Redesigning a Minibinder Against a Cytophagia Flavodoxin

The target is a flavodoxin from Cytophagia, one of a family of small electron-transfer proteins that carry a flavin cofactor. The binder is an 81-residue helical minibinder. No one has measured binding here: every structure, contact and outcome below comes from a structure prediction model.

Target sequence: MSDKKIAIIYGSDTGATENVANLLNDKIGPDKVELLEVSNISPDDFLRYEIILMGIPTWYIGELQSDWDYFFPKFKEIDFTGKRTAFFGLGDQLGYPDSFVDGIGILAEVVLKNGGEVFGYWSKDGYEFDESLGVAPSGDFYGLVLDDDNQHEMTEERIDKWLEQIKSDLA
Starting binder: GKYKEFTPEEKKELSELARRLFKSKEDADRFLEALFNPGTRASRREYRKLKDKLLETITIEEYEELHDLKKRILGSGSPQQ

Folding the sequences together gives this model.
């Protein structure tokens, strides 16, 4: 059993989401975090951690990133009772204004349906898009949203702000 | 937006798979029309609705077949990454 309290589990096609996952690992502290690629895990890996941060880049309309898509039938069956989860993801708000960060929402809705807690909701302020499954009923995003295609210079500032906002949730 | 423009071969493969996986020819045809013509919000919502309906009824083996096709067509050519 891992001594680490936090897992970061990510799927990445081009490496952009992997880079964010590595930056989060460094900023939180690698002695506290197990960094896992979704292509390499089983459902039991989710059960070993109290806190699970999940990273997924934006894909086509209503689609999950490839590795998450492959895992998804198993993901849907996980009992998240007692788990505290957060999400982060990259998207292109101008190129895909009707499906901006949909993947975050698809995963978050499963966690909530399966008894889990979601933290780290993120304001829509500063983004321009039309529709997103990643927007919760409250009007906030389910998690941290980054846009390296259109707003790359804001990425580290947004990560730092989000980490400060969720600091107590990570303790 | 930057919606995928499918090649004739991609359209053929997607059409053959959709027609096999959907129980209804009408649903398959509507799904393909929406997928290949994503220019309006109505078409994009129709695509999501019919995909969700399909996923409720297919076997795990059919899911994996759909996944493999999507990975080849969307994963290798996606403009988002």
């Amino acid at each position: 059993m891992s001594d680490k309290k936090i897992a970061i589990i990510y799927g990445s096609d081009t490496g952009a989401t992997e880079n964010v996952a590595n930056l989060l690992n460094d900023k939180i502290g690698p002695d506290k975090v197990e960094l896992l690629e979704v292509s390499n895990i089983s459902p039991d890996d989710f059960l070993r951690y109290e806190i699970i941060l999940m990273g997924i880049p934006t894909w086509y309309i209503g689609e999950l990133q490839s590795d998450w898509d492959y895992f998804f039938p198993k993901f849907k069956e996980i009992d998240f009772t007692g788990k505290r989860t957060a999400f982060f993801g990259l998207g292109d708000q101008l190129g895909y204004p009707d499906s901006f960060v949909d993947g975050i929402g698809i995963l978050a809705e499963v966690v909530l349906k399966n008894g889990g807690e979601v933290f780290g909701y993120w304001s829509k302020d500063g983004y321009e898009f039309d529709e997103s499954l990643g927007v919760a009923p409250s009007g906030d995003f389910y998690g941290l949203v980054l846009d390296d295609d259109n707003q790359h210079e804001m990425t580290e500032e947004r990560i730092d702000k989000w980490l400060e906002q969720i600091k107590s949730d990570l303790a | 937006g930057k919606y995928k423009e499918f090649t004739p071969e991609e359209k053929k493969e997607l059409s053959e798979l959709a027609r096999r996986l959907f129980k209804s020819k009408e649903d398959a045809d509507r799904f393909l029309e929406a997928l290949f013509n994503p220019g309006t919000r109505a078409s994009r919502r129709e695509y999501r609705k019919l995909k969700d309906k399909l996923l409720e009824t297919i076997t795990i083996e059919e899911y994996e077949e759909l996944h493999d096709l999507k990975k080849r067509i969307l994963g290798s050519g996606s403009p988002q990454q």

In its modelled pose, the starting design covers an acidic patch of the target that is also rich in aromatic rings. The binder's N-terminal loop lies near target G95 and Y96, where K2 forms a salt bridge with D92 and Y3 packs on Y60, I61 and Y96. Helix 3 brings a row of basic residues: R41 pairs with target D130, R44 with D98, R45 with E131, R48 with D102 and E131, and K51 with E63. Helix 4 places Y63 and H67 against target D69, K70 between E63 and D69, and L74 on Y60. The C-terminal tail touches the target lightly, through Q80 and Q81. Each mutant below is compared with the incumbent, the best design so far.

1. The first mutant carries Y63K+E64Y, both in helix 4. In the starting design, Y63 hydrogen-bonds to the side chain and backbone of target D69 and packs on D69 and P73, while its neighbor E64 only grazes Y70. With Y63K+E64Y in place, the target is predicted to be engaged far worse than by the incumbent, which stands. The model finds no reliable placement for either new side chain, so the contacts can't say why.

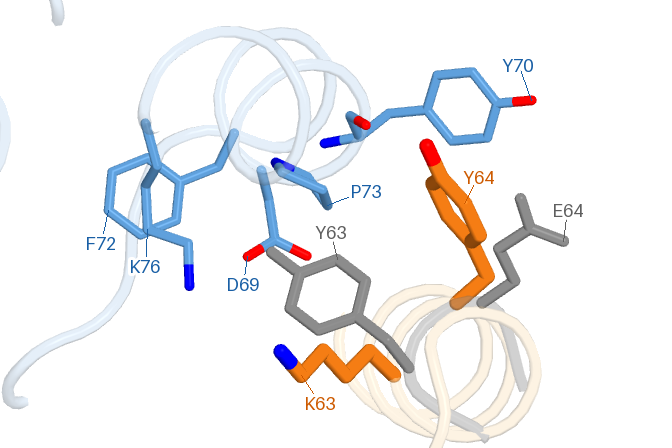
Y63K and E64Y beside target D69, Y70, F72, P73 and K76, with old side chains gray, new ones orange and the target blue, the variant laid onto the earlier design's pose. The close-ups each come from a single predicted structure, whose polar contacts are dashed; the description keeps to bonds found in a majority of the models.

2. The next mutant combines K51E in helix 3 with K71H in helix 4. K51 forms a salt bridge with target E63 and hydrogen-bonds to the backbone of G62; K71 sits at the edge, close to S66. For the binder carrying K51E+K71H, association with the target is predicted to be strongly disfavored relative to the incumbent, which is kept. H71 gains packing on S66 and a hydrogen bond to D69, but E51 now lies near D69, and R41 loses its salt bridge with D130. Like charges facing each other at position 51 are the probable problem.

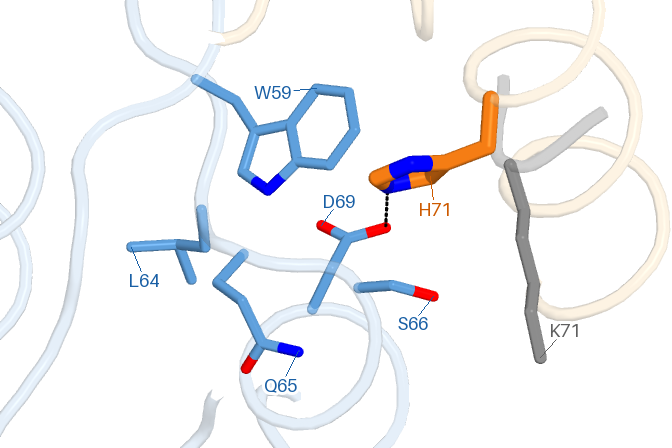
K71H, with target W59, L64, Q65, S66 and D69.

3. K4F+Y63T changes the N-terminal loop and helix 4 together. K4 packs on target Y60, and Y63 makes the D69 and P73 contacts already described. The K4F+Y63T variant shows much poorer predicted binding, and the incumbent remains. Neither new side chain is placed with confidence. Threonine is too small to replace a tyrosine ring, which may contribute, but the pair leaves the two effects tangled.

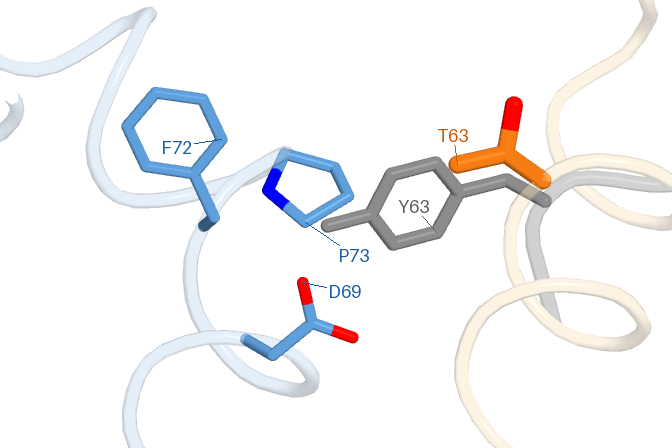
Y63T near target D69, F72 and P73, the variant laid onto the earlier design's pose.

4. G1T+Y3F alters the start of the N-terminal loop. G1 just reaches target G95; Y3 packs on Y60, I61 and Y96 and hydrogen-bonds to D98. Under G1T+Y3F, predicted affinity for the target goes up, and this mutant becomes the incumbent. T1 now packs on G95, and F3 keeps I61 and Y96 while giving up Y60 and the bond to D98. A less polar ring plausibly suits I61 and Y96, though the two substitutions were not tested apart.

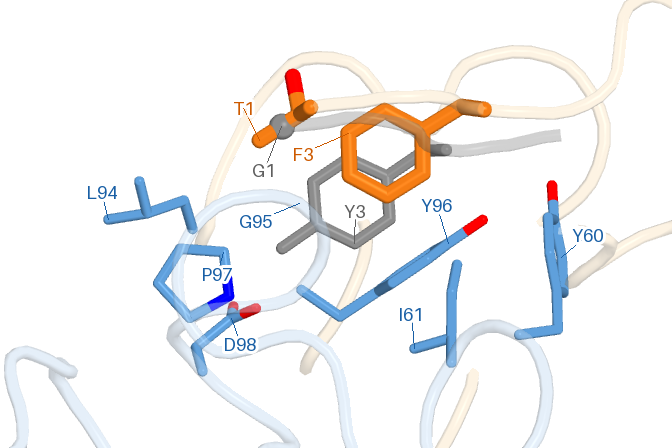
G1T and Y3F, with target Y60, I61, L94, G95, Y96, P97 and D98.

5. R48K in helix 3 is paired with P79W in the C-terminal tail. In the incumbent, R48 packs on target I61 and forms a salt bridge with E131, while P79 has no lasting contact. The binder is changed by R48K+P79W, and what follows for predicted binding is enhancement; the mutant is the new incumbent. K48 still packs on I61, but now pairs with D102 and hydrogen-bonds to the backbone of D98. W79 packs on W59 and Y60, and its backbone bonds to that of Y60. The tail beyond it also gains contacts, with Q80 reaching T14 and Q81 reaching T58. The added aromatic surface is a likely contributor, but the pair doesn't isolate it.

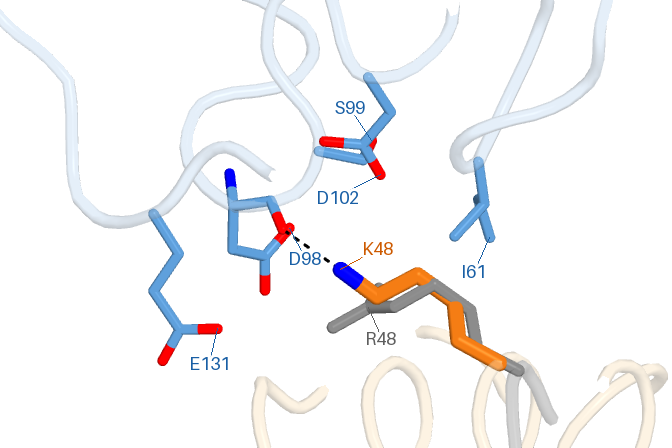
R48K, with target I61, D98, S99, D102 and E131.

6. R44G in helix 3 comes with I60P in helix 4. R44 packs on target I61 and D98 and forms a salt bridge with D98; I60 packs on P73. Binding was evaluated computationally for R44G+I60P, which is predicted to hurt it badly, so the incumbent stays. G44 has only a faint touch on I61, and P60 has no lasting contact. R41 picks up a salt bridge with D98, evidently without making up the difference. Both contacts go at once, and proline is also a poor fit for most helix positions, so the blame can't be divided.

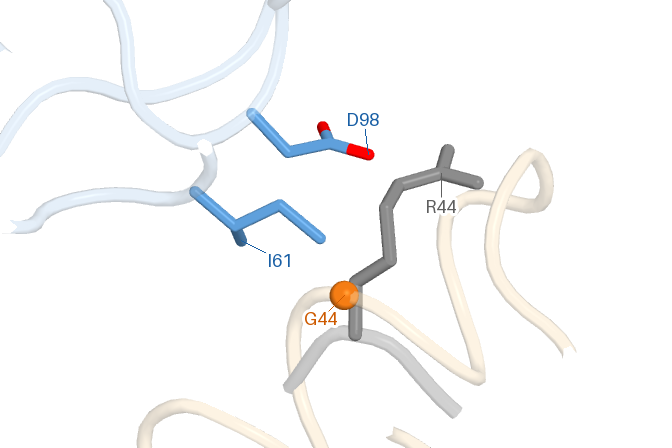
R44G, with target I61 and D98.

7. K70Y+L74Y places two tyrosines in helix 4. K70 forms salt bridges with target E63 and D69, and L74 packs on Y60. With K70Y+L74Y in place, the target is predicted to be engaged far worse than by the incumbent, which is retained. Y74 does well on paper, packing on both W59 and Y60, but Y70 of the binder only brushes E63. Losing a positive charge beside two acids is the likelier cause.

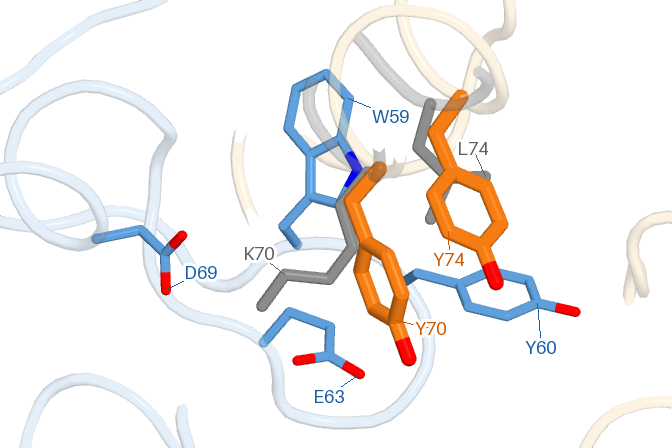
K70Y and L74Y, with target W59, Y60, E63 and D69.

8. Y63L+K70L swaps two polar contacts in helix 4 for leucines. Y63 serves target D69 and P73, and K70 serves E63 and D69. For the binder carrying Y63L+K70L, predicted association with the target is heavily disfavored relative to the incumbent, which carries on. L63 packs on target Y70 instead, and L70 finds no stable partner. Leucine can neither hydrogen-bond through its side chain nor pair with an acid, which probably matters around D69.

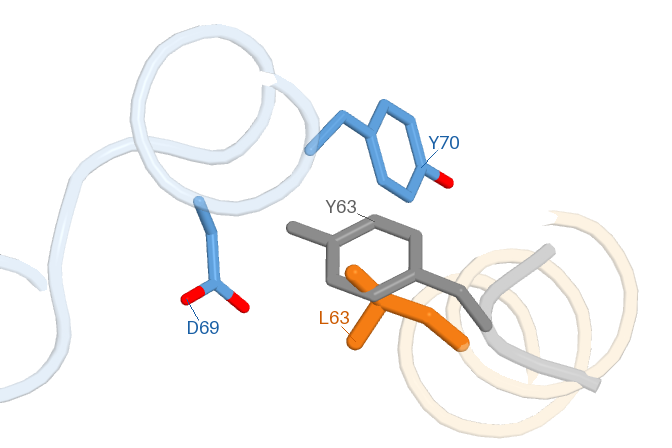
Y63L, with target D69 and Y70, the old binder laid onto the new pose.

9. R44K in helix 3 joins H67F in helix 4. R44 holds target I61 and D98; H67 packs on S66, D69 and Y70 and hydrogen-bonds to D69. The R44K+H67F variant shows far poorer predicted binding, and the incumbent is unchanged. The whole pose shifts: K44 pairs with D102 rather than D98, F67 keeps only S66, and R41 and R45 trade or lose their acidic partners. F67 can't form the hydrogen bond to D69, a plausible part of the loss.

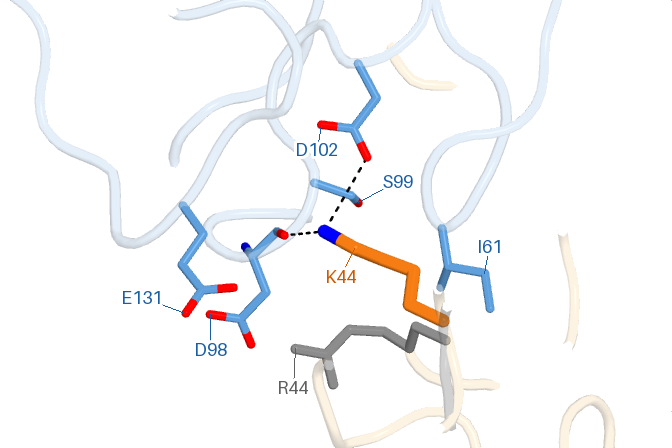
R44K, with target I61, D98, S99, D102 and E131, the old binder laid onto the new pose.

10. R45M in helix 3 is combined with Y63H in helix 4. R45 forms a salt bridge with target E131, and Y63 holds D69 and P73. Under R45M+Y63H, predicted affinity for the target drops sharply; the incumbent holds its place. H63 retains P73 and the hydrogen bond to the D69 backbone, but not the one to the D69 side chain. M45 is left barely in reach of E131. An uncharged methionine can't replace arginine's charge pairing, though either change could be responsible.

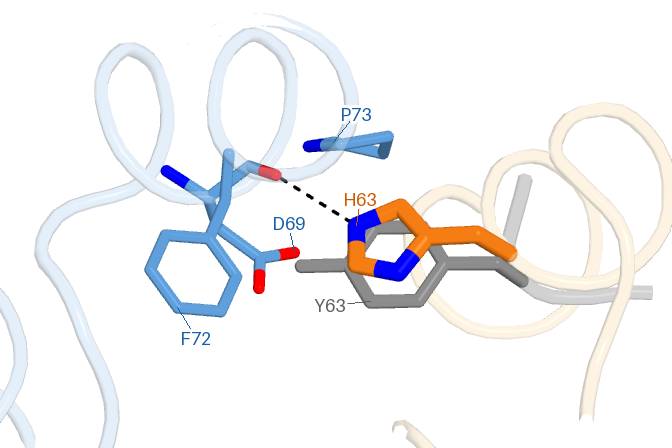
Y63H, with target D69, F72 and P73.

11. Y63T+H67R changes two helix 4 residues that both meet target D69; H67 also packs on S66 and Y70, and Y63 on P73. The binder is changed by Y63T+H67R, and what follows for predicted binding is severe impairment, leaving the incumbent as it was. T63 makes no steady contact. R67 looks productive, with a salt bridge and a backbone-directed hydrogen bond to D69 and packing on Y70 and P73. That gain is apparently not enough to cover for the missing tyrosine ring.

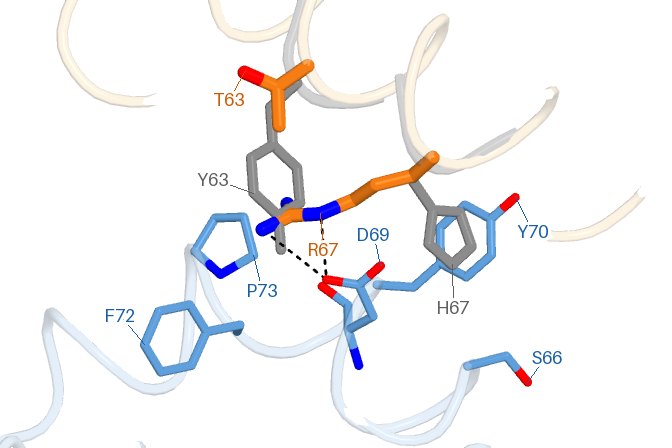
Y63T and H67R, with target S66, D69, Y70, F72 and P73.

12. H67R returns, now with Q81M at the C-terminus. In the incumbent, Q81 is a hub: it packs on target T58, G91, D92 and Y96, and its hydrogen bonds reach T58, Y60, D92, S99 and V101. Binding was evaluated computationally for H67R+Q81M, which is predicted to hurt it greatly; the incumbent stands. M81 keeps only G91, and R67 packs on D69 and Y70 without a salt bridge. Methionine's side chain can't hydrogen-bond as glutamine's does, a probable factor alongside the loss of H67.

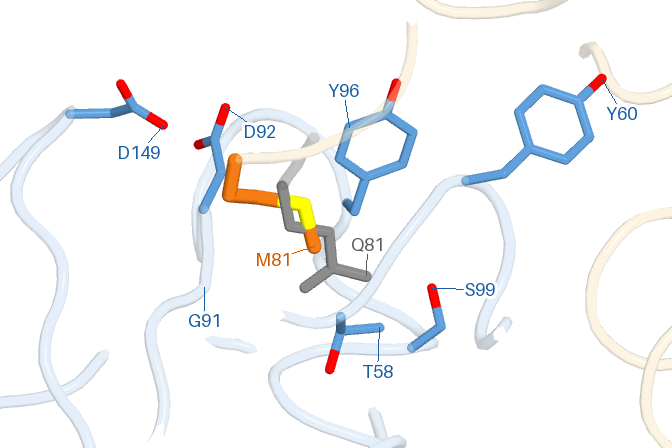
Q81M, with target T58, Y60, G91, D92, Y96, S99 and D149.

13. R44Q+Y63K touches helix 3 and helix 4. R44 pairs with target D98 and packs on I61; Y63 makes its usual contacts with D69 and P73. With R44Q+Y63K in place, the target is predicted to be engaged far worse than by the incumbent, which is kept. The model commits to no dependable position for either side chain. Glutamine lacks the charge to pair with D98, but the contacts offer no firmer explanation.

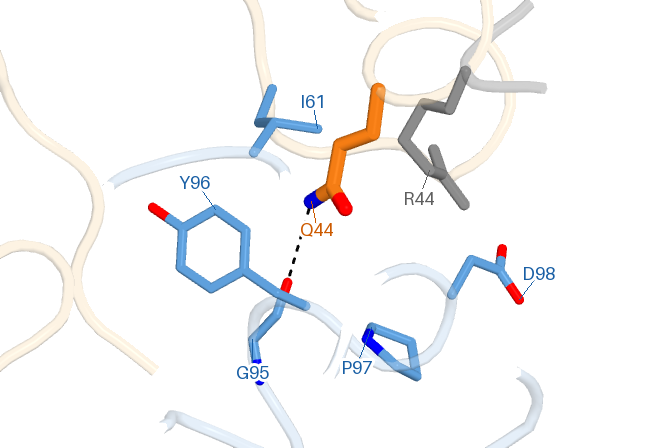
R44Q, with target I61, G95, Y96, P97 and D98.

14. R44V+Y63N revisits the same two positions, and so the same contacts with target D98, I61, D69 and P73. For the binder carrying R44V+Y63N, predicted association with the target is far less favored than for the incumbent, which remains. V44 still packs on D98 and N63 on P73, but the salt bridge and both D69 hydrogen bonds are gone. Valine's lack of charge and asparagine's lack of a ring may both count.

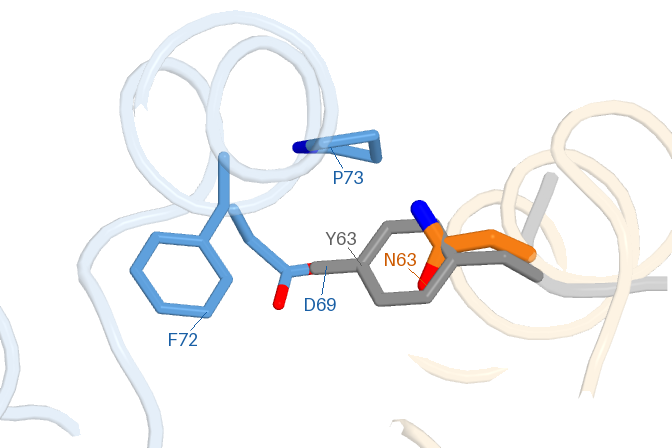
Y63N, with target D69, F72 and P73.

15. K2E in the N-terminal loop is paired with Q80R in the tail. K2 forms a salt bridge with target D92 and packs on Y96, with a further hydrogen bond from its backbone; Q80 hydrogen-bonds to T14 and packs on T14, P57 and W59. The K2E+Q80R variant shows essentially unchanged predicted binding, and the incumbent is kept. E2 scarcely meets Y96, while R80 preserves Q80's contacts and adds a salt bridge with D149. One charge pair lost and another gained may roughly cancel.

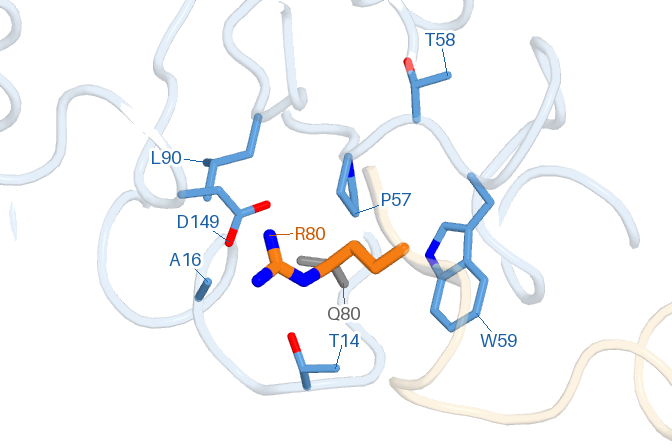
Q80R, with target T14, A16, P57, T58, W59, L90 and D149.

16. K48R restores arginine in helix 3, and Y63F removes only the tyrosine hydroxyl in helix 4. K48 packs on target I61, pairs with D102 and bonds to the D98 backbone; Y63 holds D69 and P73. Under K48R+Y63F, predicted affinity for the target falls steeply, and the incumbent stays. R48 makes only glancing contacts. F63 packs on D69, Y70 and P73, so the ring is still well placed, but it can't hydrogen-bond to D69. The missing hydroxyl is a reasonable suspect, with K48R as a possible accomplice.

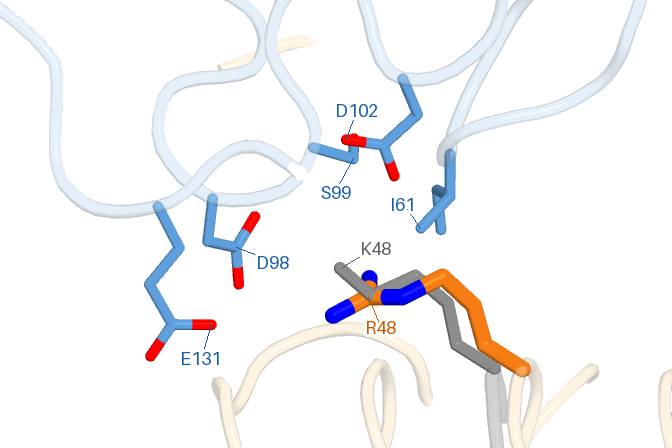
K48R, with target I61, D98, S99, D102 and E131.

17. R44N in helix 3 accompanies Q81N at the C-terminus. R44 pairs with target D98, and Q81 is the tail's hub around T58, G91, D92 and Y96. The binder is changed by R44N+Q81N, and what follows for predicted binding is impairment; the incumbent holds. N44 keeps I61 and a hydrogen bond to D98, and N81 packs on L90, G91 and D92 but loses the hydrogen bonds. Asparagine is shorter than either residue it replaces and carries no charge, which fits the weaker contacts.

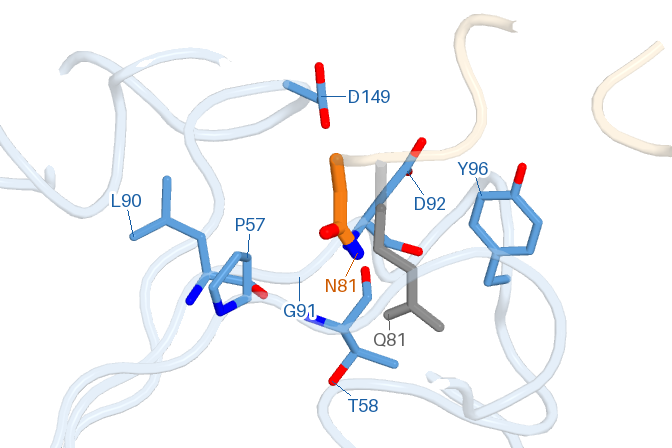
Q81N, with target P57, T58, L90, G91, D92, Y96 and D149.

18. W79P+Q80N alters the tail. W79 packs on target W59 and Y60 and bonds to Y60 through its backbone; Q80 reaches T14, P57 and W59. Binding was evaluated computationally for W79P+Q80N, which is predicted to hurt it, so the incumbent is retained. P79 keeps W59 alone, N80 shifts to W59 and Y96, and Q81 loses its contacts with T58. Proline offers less surface than tryptophan and no backbone NH, a likely part of the loss.

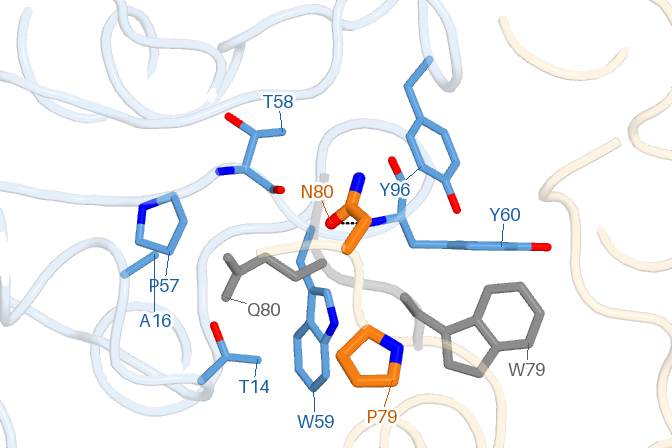
W79P and Q80N, with target T14, A16, P57, T58, W59, Y60 and Y96.

The overall best is therefore the mutant from trial 5, which carries G1T, Y3F, R48K and P79W and is predicted to bind far better than the starting design.

Final binder: TKFKEFTPEEKKELSELARRLFKSKEDADRFLEALFNPGTRASRREYKKLKDKLLETITIEEYEELHDLKKRILGSGSWQQ

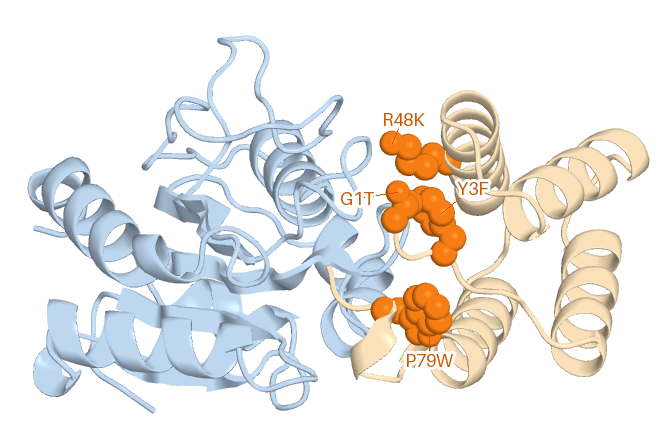
The whole final complex, with the target pale blue, the binder pale orange and the side chains that differ from the start as orange spheres.

What does this target want from a binder? The predictions favor a tyrosine at position 63, facing target D69 and P73. Lysine, threonine, leucine, histidine, asparagine and phenylalanine all coincide with large predicted losses there, always alongside a second substitution. The phenylalanine case hints that the ring alone is not enough. Next to it, histidine at 67 is favored over phenylalanine or arginine, with the same caveat.

Around the acidic patch, the predictions favor basic side chains: arginine at 44 for D98, and lysine at 51 and 70 for E63, with K70 also serving D69. Arginine at 45, facing E131, probably belongs with them. Avoid placing an acid at 51 or uncharged residues at 44 and 70. Charge alone doesn't settle the matter, since lysine at 44 also fared badly in its pair. At 48, lysine came with a gain and the return to arginine with a loss, but neither was tested alone.

At the edges, the predictions favor aromatic or nonpolar surface against the target's own rings: phenylalanine at 3 for I61 and Y96, and tryptophan at 79 for W59 and Y60. Glutamine at 81 appears worth keeping for its many hydrogen bonds. Positions 2 and 80 look more tolerant, at least when a charge lost at one is offset by a charge gained at the other. Because every mutant here carries two substitutions, single changes at 63, 44 and 79 would be the most informative next comparisons.